# Nanobody substitutions against a TRASH domain-containing protein

The target was a TRASH domain-containing protein from unclassified Candidatus Omnitrophota.

Target sequence: MSHEGHGKASQEKSAAIDAGNKICPVTGEEIDEVAKATYEYEGKIYNFCCAGCIDEFKKEPQKYIDKVIQELESAKDAT

Starting nanobody, numbered sequentially along the chain: QVQLVESGGGSVQAGGSLRLSCAASGNIRSLNVRGWFRQAPGKEREGVAALNSLIGKIYYADSVKGRFTVSLDNAKNTVYLQMNSLKPEDTALYYCAAGRAFRGGLGGYSSSKVYWGQGTQVTVSA

Modelled complex:
Amino acid sequence: MSHEGHGKASQEKSAAIDAGNKICPVTGEEIDEVAKATYEYEGKIYNFCCAGCIDEFKKEPQKYIDKVIQELESAKDAT
Amino acid sequence: QVQLVESGGGSVQAGGSLRLSCAASGNIRSLNVRGWFRQAPGKEREGVAALNSLIGKIYYADSVKGRFTVSLDNAKNTVYLQMNSLKPEDTALYYCAAGRAFRGGLGGYSSSKVYWGQGTQVTVSA
Repeated sequence: MSHEGHGKASQEKSAAIDAGNKICPVTGEEIDEVAKATYEYEGKIYNFCCAGCIDEFKKEPQKYIDKVIQELESAKDAT
Repeated sequence: QVQLVESGGGSVQAGGSLRLSCAASGNIRSLNVRGWFRQAPGKEREGVAALNSLIGKIYYADSVKGRFTVSLDNAKNTVYLQMNSLKPEDTALYYCAAGRAFRGGLGGYSSSKVYWGQGTQVTVSA
């Protein structure tokens, strides 16, 4: 018998979802995909222009998450 | 589309002031950065001032700090550049630009589309 039905939890639990932000919420700069830094927080992967920005994010996560949300909402135009 | 229209350029004596305006129209919802750039004859275009409304930061080139002020009127979708204590070295064609984000704060370069105005001439006589 296949264990695919028993694997649903590992699919959702083990995979953080990329928040998808293209702008660093700390500096406001466009993120260079080659040089970006990432940090997983509460099931999502946030993107930053450098590792130092992650340290700042950790000081006030919700403040910067709000910036990410604002970026993504403003970007929800028709293609 | 997005259109940017500059105005307010002209000729002034050194020490004088000018105020440039850049009115934006079109689909401007995702334009988080508005900025001013300038290009003098024979020189590369350089960033002068920019406002990032997503994070609430304003950037100035060192050469204009304390003399130039950028501001945004959201109701009119217009960004301004107040230029005081003008010097002959400020003589250039001034452009406004807008985009989702800039690289380096004043970079003007981005992998996403950057919109540019046609430019307005500022000439400062000694």

Every structure and effect described here was computed, not measured.

## I55G

The call for I55G was that predicted binding went sharply down. In the binder's CDR2, I55 had rested against target loop residues T27 and G28. Glycine left no side chain to cover them, and the mutant could not be placed reliably on the target.

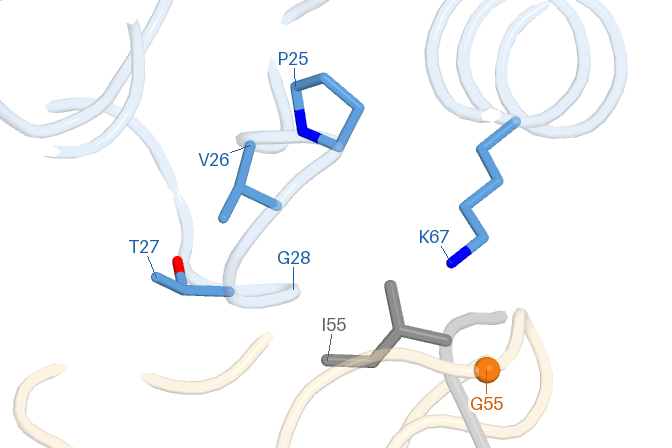
I55G near target P25, T27 and G28, with the old side chain gray, the new one orange and target residues blue. The close-ups each come from a single predicted structure, whose polar contacts are dashed; the discussion ignores those that don't recur across predictions.

## N27G

The predicted effect of N27G was that binding weakened. The binder's N27, in CDR1, had only grazed target D77, and glycine made no consistent contact. Binder R103 also came away from target D32. Such small changes did not clearly explain the decline.

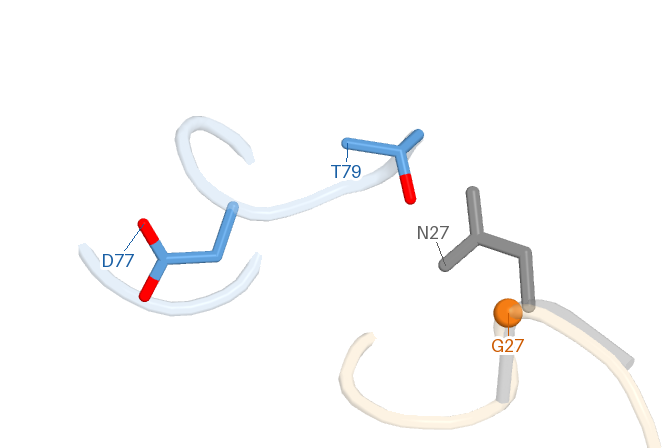
N27G near target D77 and T79.

## S110Y

Applied to the baseline, S110Y was predicted to be roughly binding-neutral. Tyrosine gave up the hydrogen bond from this CDR3 serine to target E30. Elsewhere, binder N27 gained a hydrogen bond to the backbone of target A78, while R103 left target D32. The serine's bond appeared dispensable, and the baseline stayed.

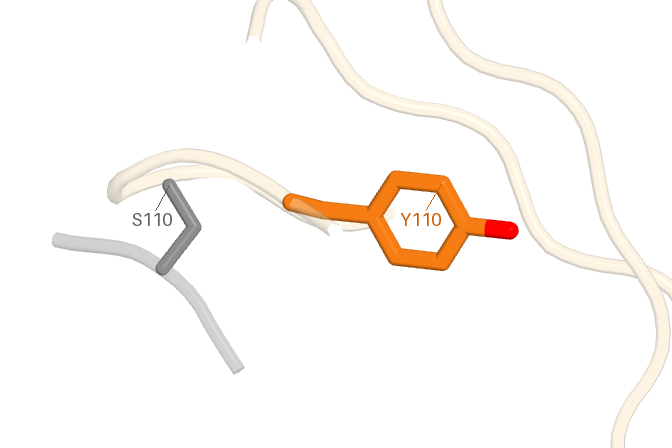
S110Y, with the old binder laid onto the new pose.

## I55F

For I55F, the computed call was a steep fall in binding. An aromatic ring replaced the isoleucine lying against target T27 and G28, and no dependable pose emerged. Greasiness alone was evidently insufficient; the ring was probably too bulky for this loop.

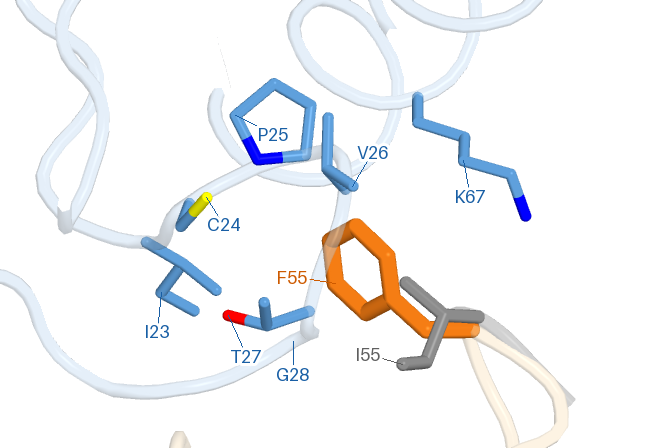
I55F beside the target stretch from I23 to G28, and K67.

## I55R

With I55R, binding was expected to become much weaker. A long, charged side chain replaced the compact hydrophobic contact with target T27 and G28, and the pose again became uncertain. Arginine presumably suited this uncharged stretch in neither shape nor polarity.

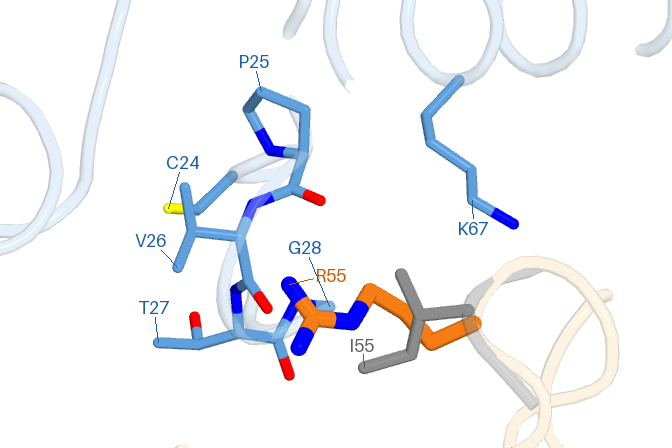
I55R laid onto the earlier design's pose, near target P25, T27, G28 and K67.

## G104K

G104K neither favored nor disfavored modelled binding to any clear extent. Like the CDR3 glycine it replaced, lysine only brushed target E29, forming no salt bridge despite the opposite charges. Binder R103 lost its contact with target D32, and the substitution was not kept.

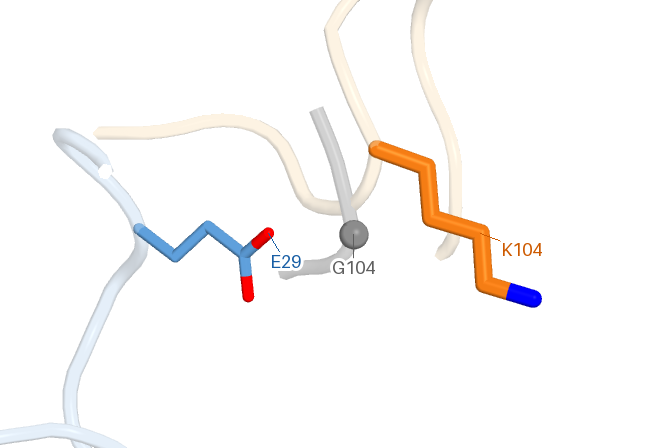
G104K next to target E29.

## R103Q

The prediction for R103Q was that binding went down. In CDR3, R103 had formed a salt bridge with target E30 and leaned on D32, whereas glutamine merely skimmed E29 and E30. A new backbone hydrogen bond from binder S112 to target E30 did not compensate, suggesting that the charge pairing mattered.

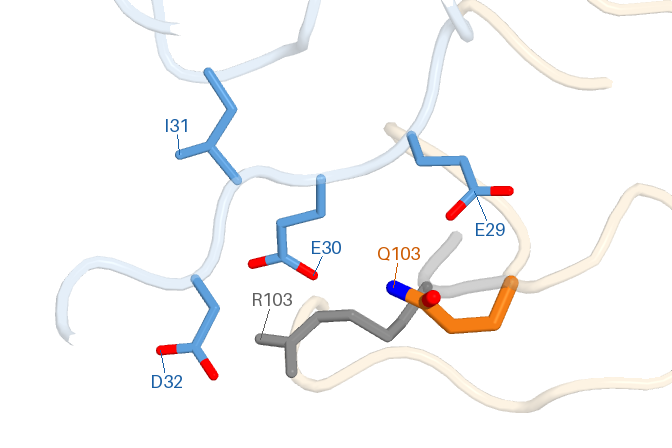
R103Q near target E29, E30, I31 and D32.

## S53Y

The modelled result of S53Y was that binding became weaker. This CDR2 serine had no persistent contact with the target, yet the tyrosine mutant lacked a trustworthy pose. The contacts offered no explanation, though a large ring might have disturbed the neighboring binder residues N52 and L54.

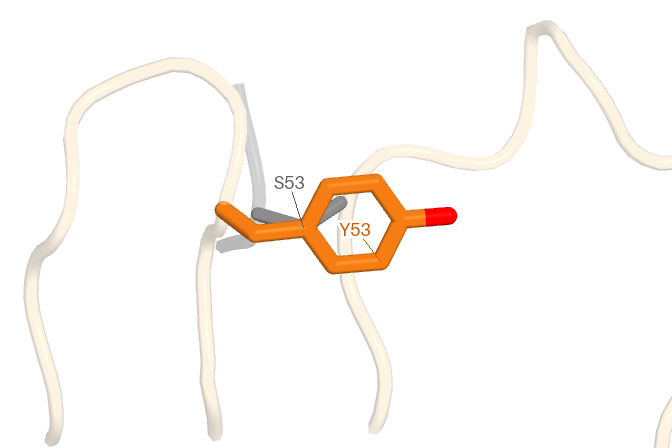
S53Y, with no target residue close enough to be drawn.

## I55V

Introduced into the baseline, I55V favored predicted binding. Valine lay against target T27 and G28 just as isoleucine had, while being one carbon smaller. Together with the glycine, phenylalanine and arginine results, this suggested a close-fitting site for a small, branched hydrophobic group. The mutant became the baseline.

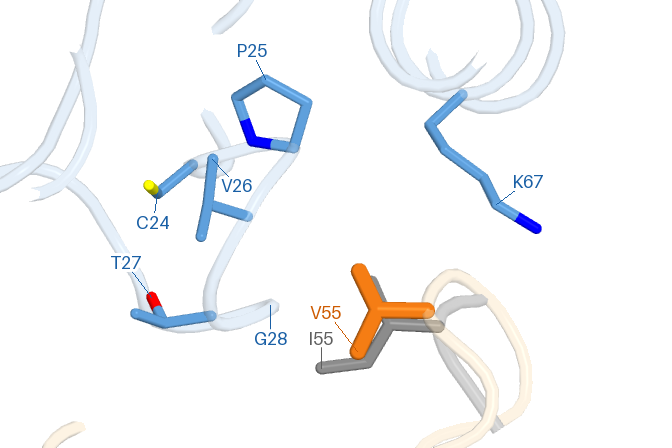
I55V against the target loop from C24 to G28, with K67.

## N27K and F102M

The call for N27K with F102M was that computed binding went up. In CDR1, a faint contact with target A78 gave way to an equally faint one with D77. In CDR3, M102 retained phenylalanine's backbone-to-backbone hydrogen bond with target E30 and added one with G28, while the backbones of binder R103, G104 and G105 gained hydrogen bonds to target E29.

A flexible methionine may have let CDR3 settle along the target loop, but neither substitution was tested alone. Both were carried forward.

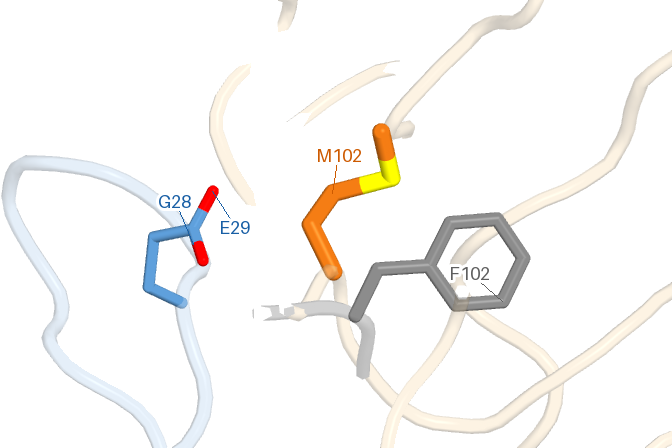
F102M beside target G28 and E29.

## V55G and S111G

Together, V55G and S111G were expected to make binding far weaker. Binder V55 had covered target P25, T27 and G28, and S111 in CDR3 had hydrogen-bonded to target E30 through both backbone and side chain. The double mutant had no reliable pose. Glycine at 55 had already been damaging alone, so the cost of losing the serine remained unknown.

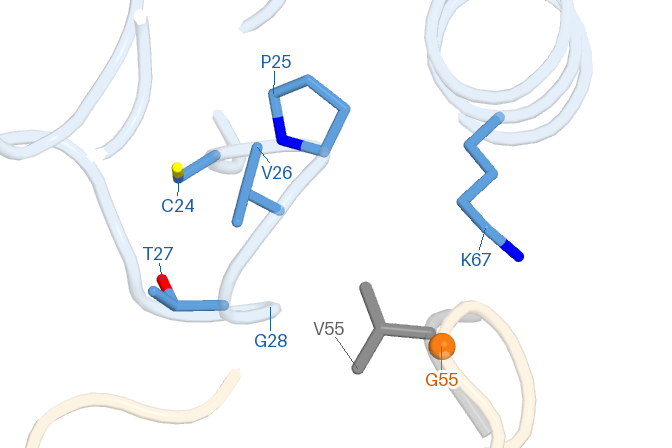
V55G laid onto the earlier design's pose, near target P25, T27 and G28.

## L54I and R103Y

Applied to the baseline, L54I with R103Y strongly disfavored modelled binding. In CDR2, L54 had nestled between target I23 and the helix residues K67, Q70 and E71, its backbone hydrogen-bonded to K67. Binder R103 had held target E29 and E30. No convincing pose survived. Isoleucine branches closer to the backbone and tyrosine has no positive charge, so either could have been responsible.

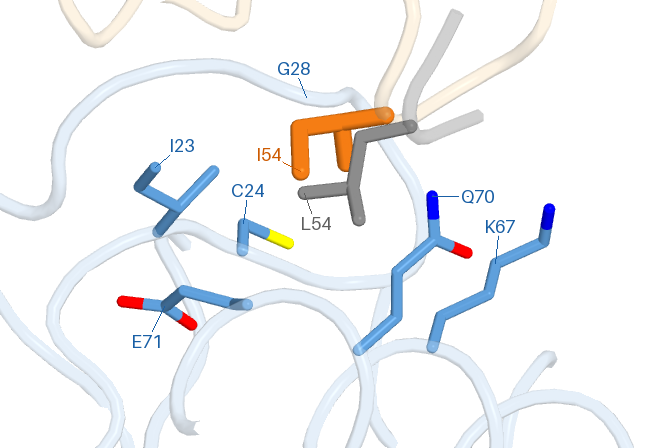
L54I among target I23, K67, Q70 and E71.

## R29N and L54M

For R29N with L54M, predicted binding was down. The CDR1 arginine had lain along target S74 and D77, while asparagine only just reached S74. Binder M54 kept target I23 and K67, including the hydrogen bond, but exchanged Q70 and E71 for P25. CDR3 also lost backbone bonds from M102 to target G28 and from R103 and G105 to target E29. Both substitutions reduced contact with the helix, and their effects could not be separated.

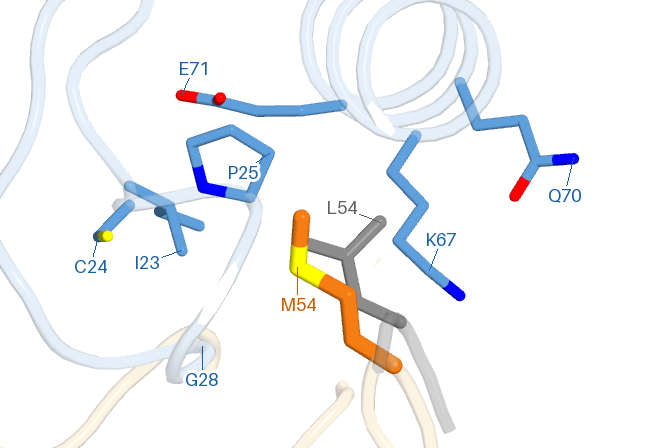
L54M near target I23, P25, K67, Q70 and E71.

## A101T and M102L

The predicted effect of A101T with M102L was that binding weakened greatly. Binder T101 kept alanine's contacts with target I23 and E30 and added a hydrogen bond to the G28 backbone. However, L102 lost methionine's backbone bonds to target G28 and E30, and binder residues 103 to 105 lost theirs to E29. The loosened backbone pairing probably outweighed the new bond, whichever substitution caused it.

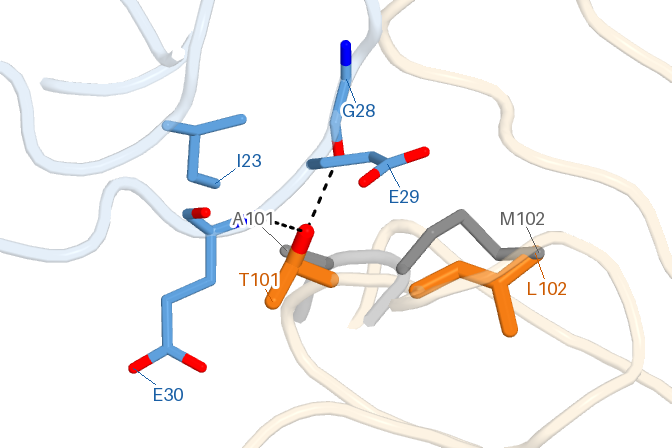
A101T and M102L along target I23, G28, E29 and E30.

## K27Y and L54R

Combining K27Y and L54R heavily disfavored binding in the prediction, and the pose became unreliable. Binder K27 had been marginal to the interface near target D77, whereas L54 had been well embedded. Placing arginine beside the target's hydrophobic I23 and positive K67 seemed the likelier cause, although the pair left that unproven.

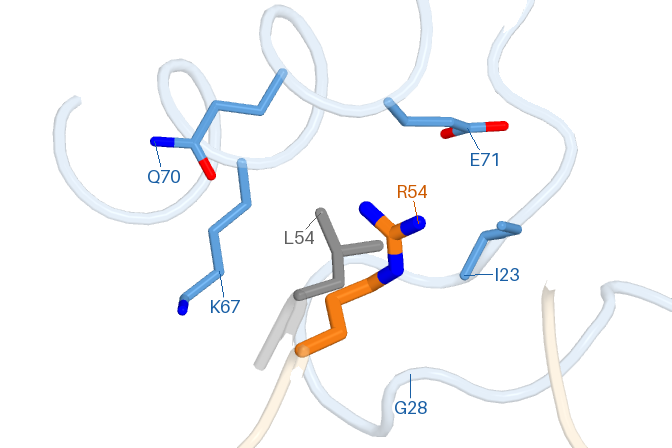
L54R near target I23, K67, Q70 and E71.

## L54F

The computed call for L54F was a decline in binding. Phenylalanine preserved all of leucine's contacts and also reached target G28, and binder R100 gained a salt bridge with target E71. Yet binder M102 lost its backbone bond to G28. The larger ring may have crowded the spot where CDR3 met the loop.

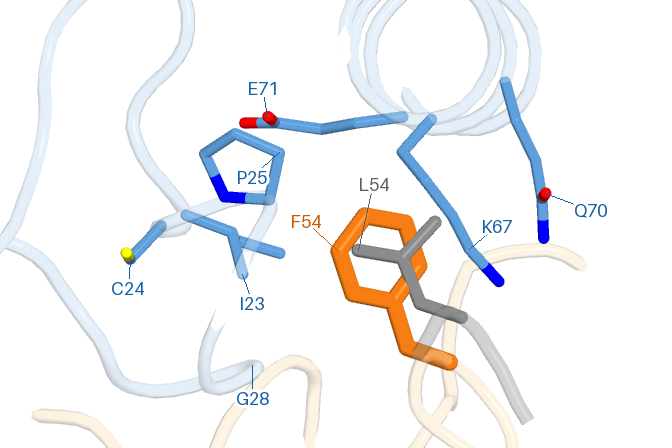
L54F among target I23, G28, K67, Q70 and E71.

## I28L

With I28L, binding was expected to weaken. Neither side chain at this CDR1 position made lasting contact with the target, so the interface did not account for the result. Isoleucine may have helped support the shape of the binder's own loop.

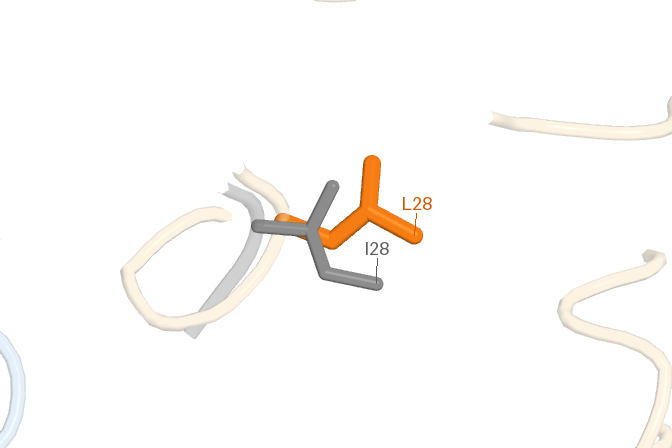
I28L, with no target residue close enough to be drawn.

## N32F

Applied to the baseline, N32F favored modelled binding. The CDR1 asparagine had hardly reached target I23 and S74, while phenylalanine sat against both, along with Q70 and E71. Binder R100 gained a hydrogen bond to target S74, though R103 lost its backbone bond to target E29. The ring appeared to fill underused space between I23 and the helix, and this mutant became the baseline.

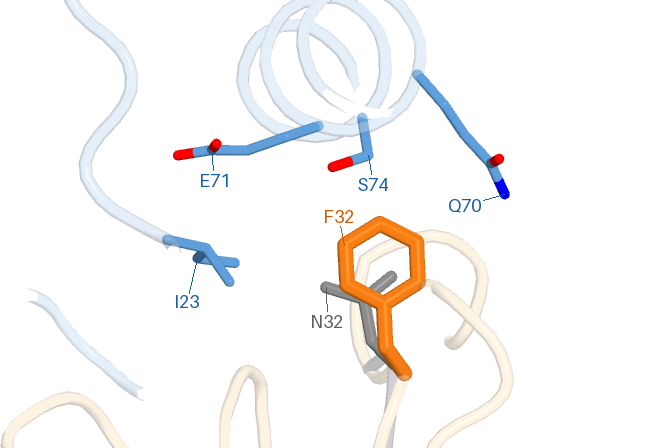
N32F against target I23, Q70, E71 and S74.

## V55Q and R100K

The call for V55Q with R100K was a large drop in predicted binding. Binder Q55 stayed against target T27 and G28 and hydrogen-bonded to the P25 backbone. In CDR3, K100 lost arginine's hydrogen bonds to target S74 and the E71 backbone, and only grazed I23.

Binder K27 picked up target T79, but binder F32, N52 and K57 lost contacts with target Q70, G28 and T27, respectively. Either a polar residue at 55 or the missing guanidinium at 100 could have unsettled the interface.

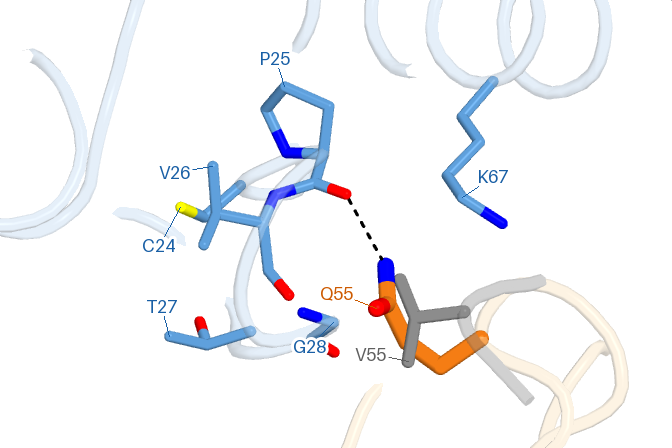
V55Q beside target P25, T27, G28 and K67.

## The final design

The best design carried N27K, N32F, I55V and F102M. It was predicted to bind far better than the starting nanobody, with a confidently modelled interface.

Final sequence: QVQLVESGGGSVQAGGSLRLSCAASGKIRSLFVRGWFRQAPGKEREGVAALNSLVGKIYYADSVKGRFTVSLDNAKNTVYLQMNSLKPEDTALYYCAAGRAMRGGLGGYSSSKVYWGQGTQVTVSA

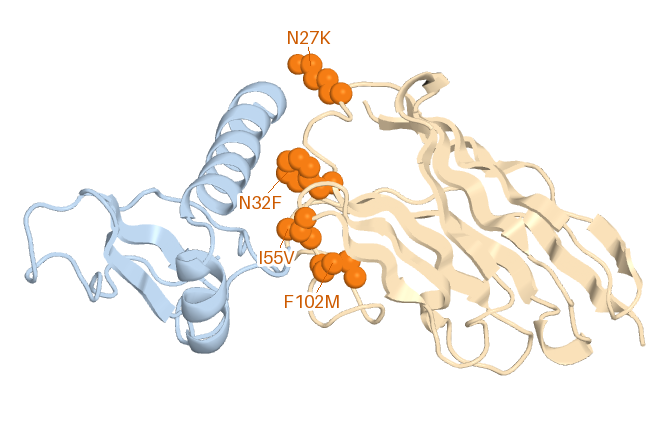
The final complex, with the target pale blue, the binder pale orange and side chains that differ from the start as orange spheres.

## What the target wanted from a binder

The predictions favored hydrophobic side chains sized to each site. Binder position 55 did best with valine over target T27 and G28, position 54 with leucine between target I23 and the helix, and position 32 with phenylalanine against target I23, Q70, E71 and S74.

Along the target's G28 to E30 stretch, they favored close backbone pairing with CDR3, seen with binder A101 and M102, and an arginine at 103 to meet E30. Binder S111 also held target E30, N52 bonded to the G28 backbone, and R29 and R100 engaged the helix, although no single substitution tested these four.

The predictions argued against glycine, phenylalanine or arginine at binder position 55, a ring at 53 or 54, and loss of the charge at 103. They also disfavored N27G and I28L, despite those residues' minimal target contact. Positions 104 and 110 tolerated the substitutions tried, without benefit. Added contacts did not ensure better predicted binding when the existing backbone hydrogen bonds to the target loop were lost.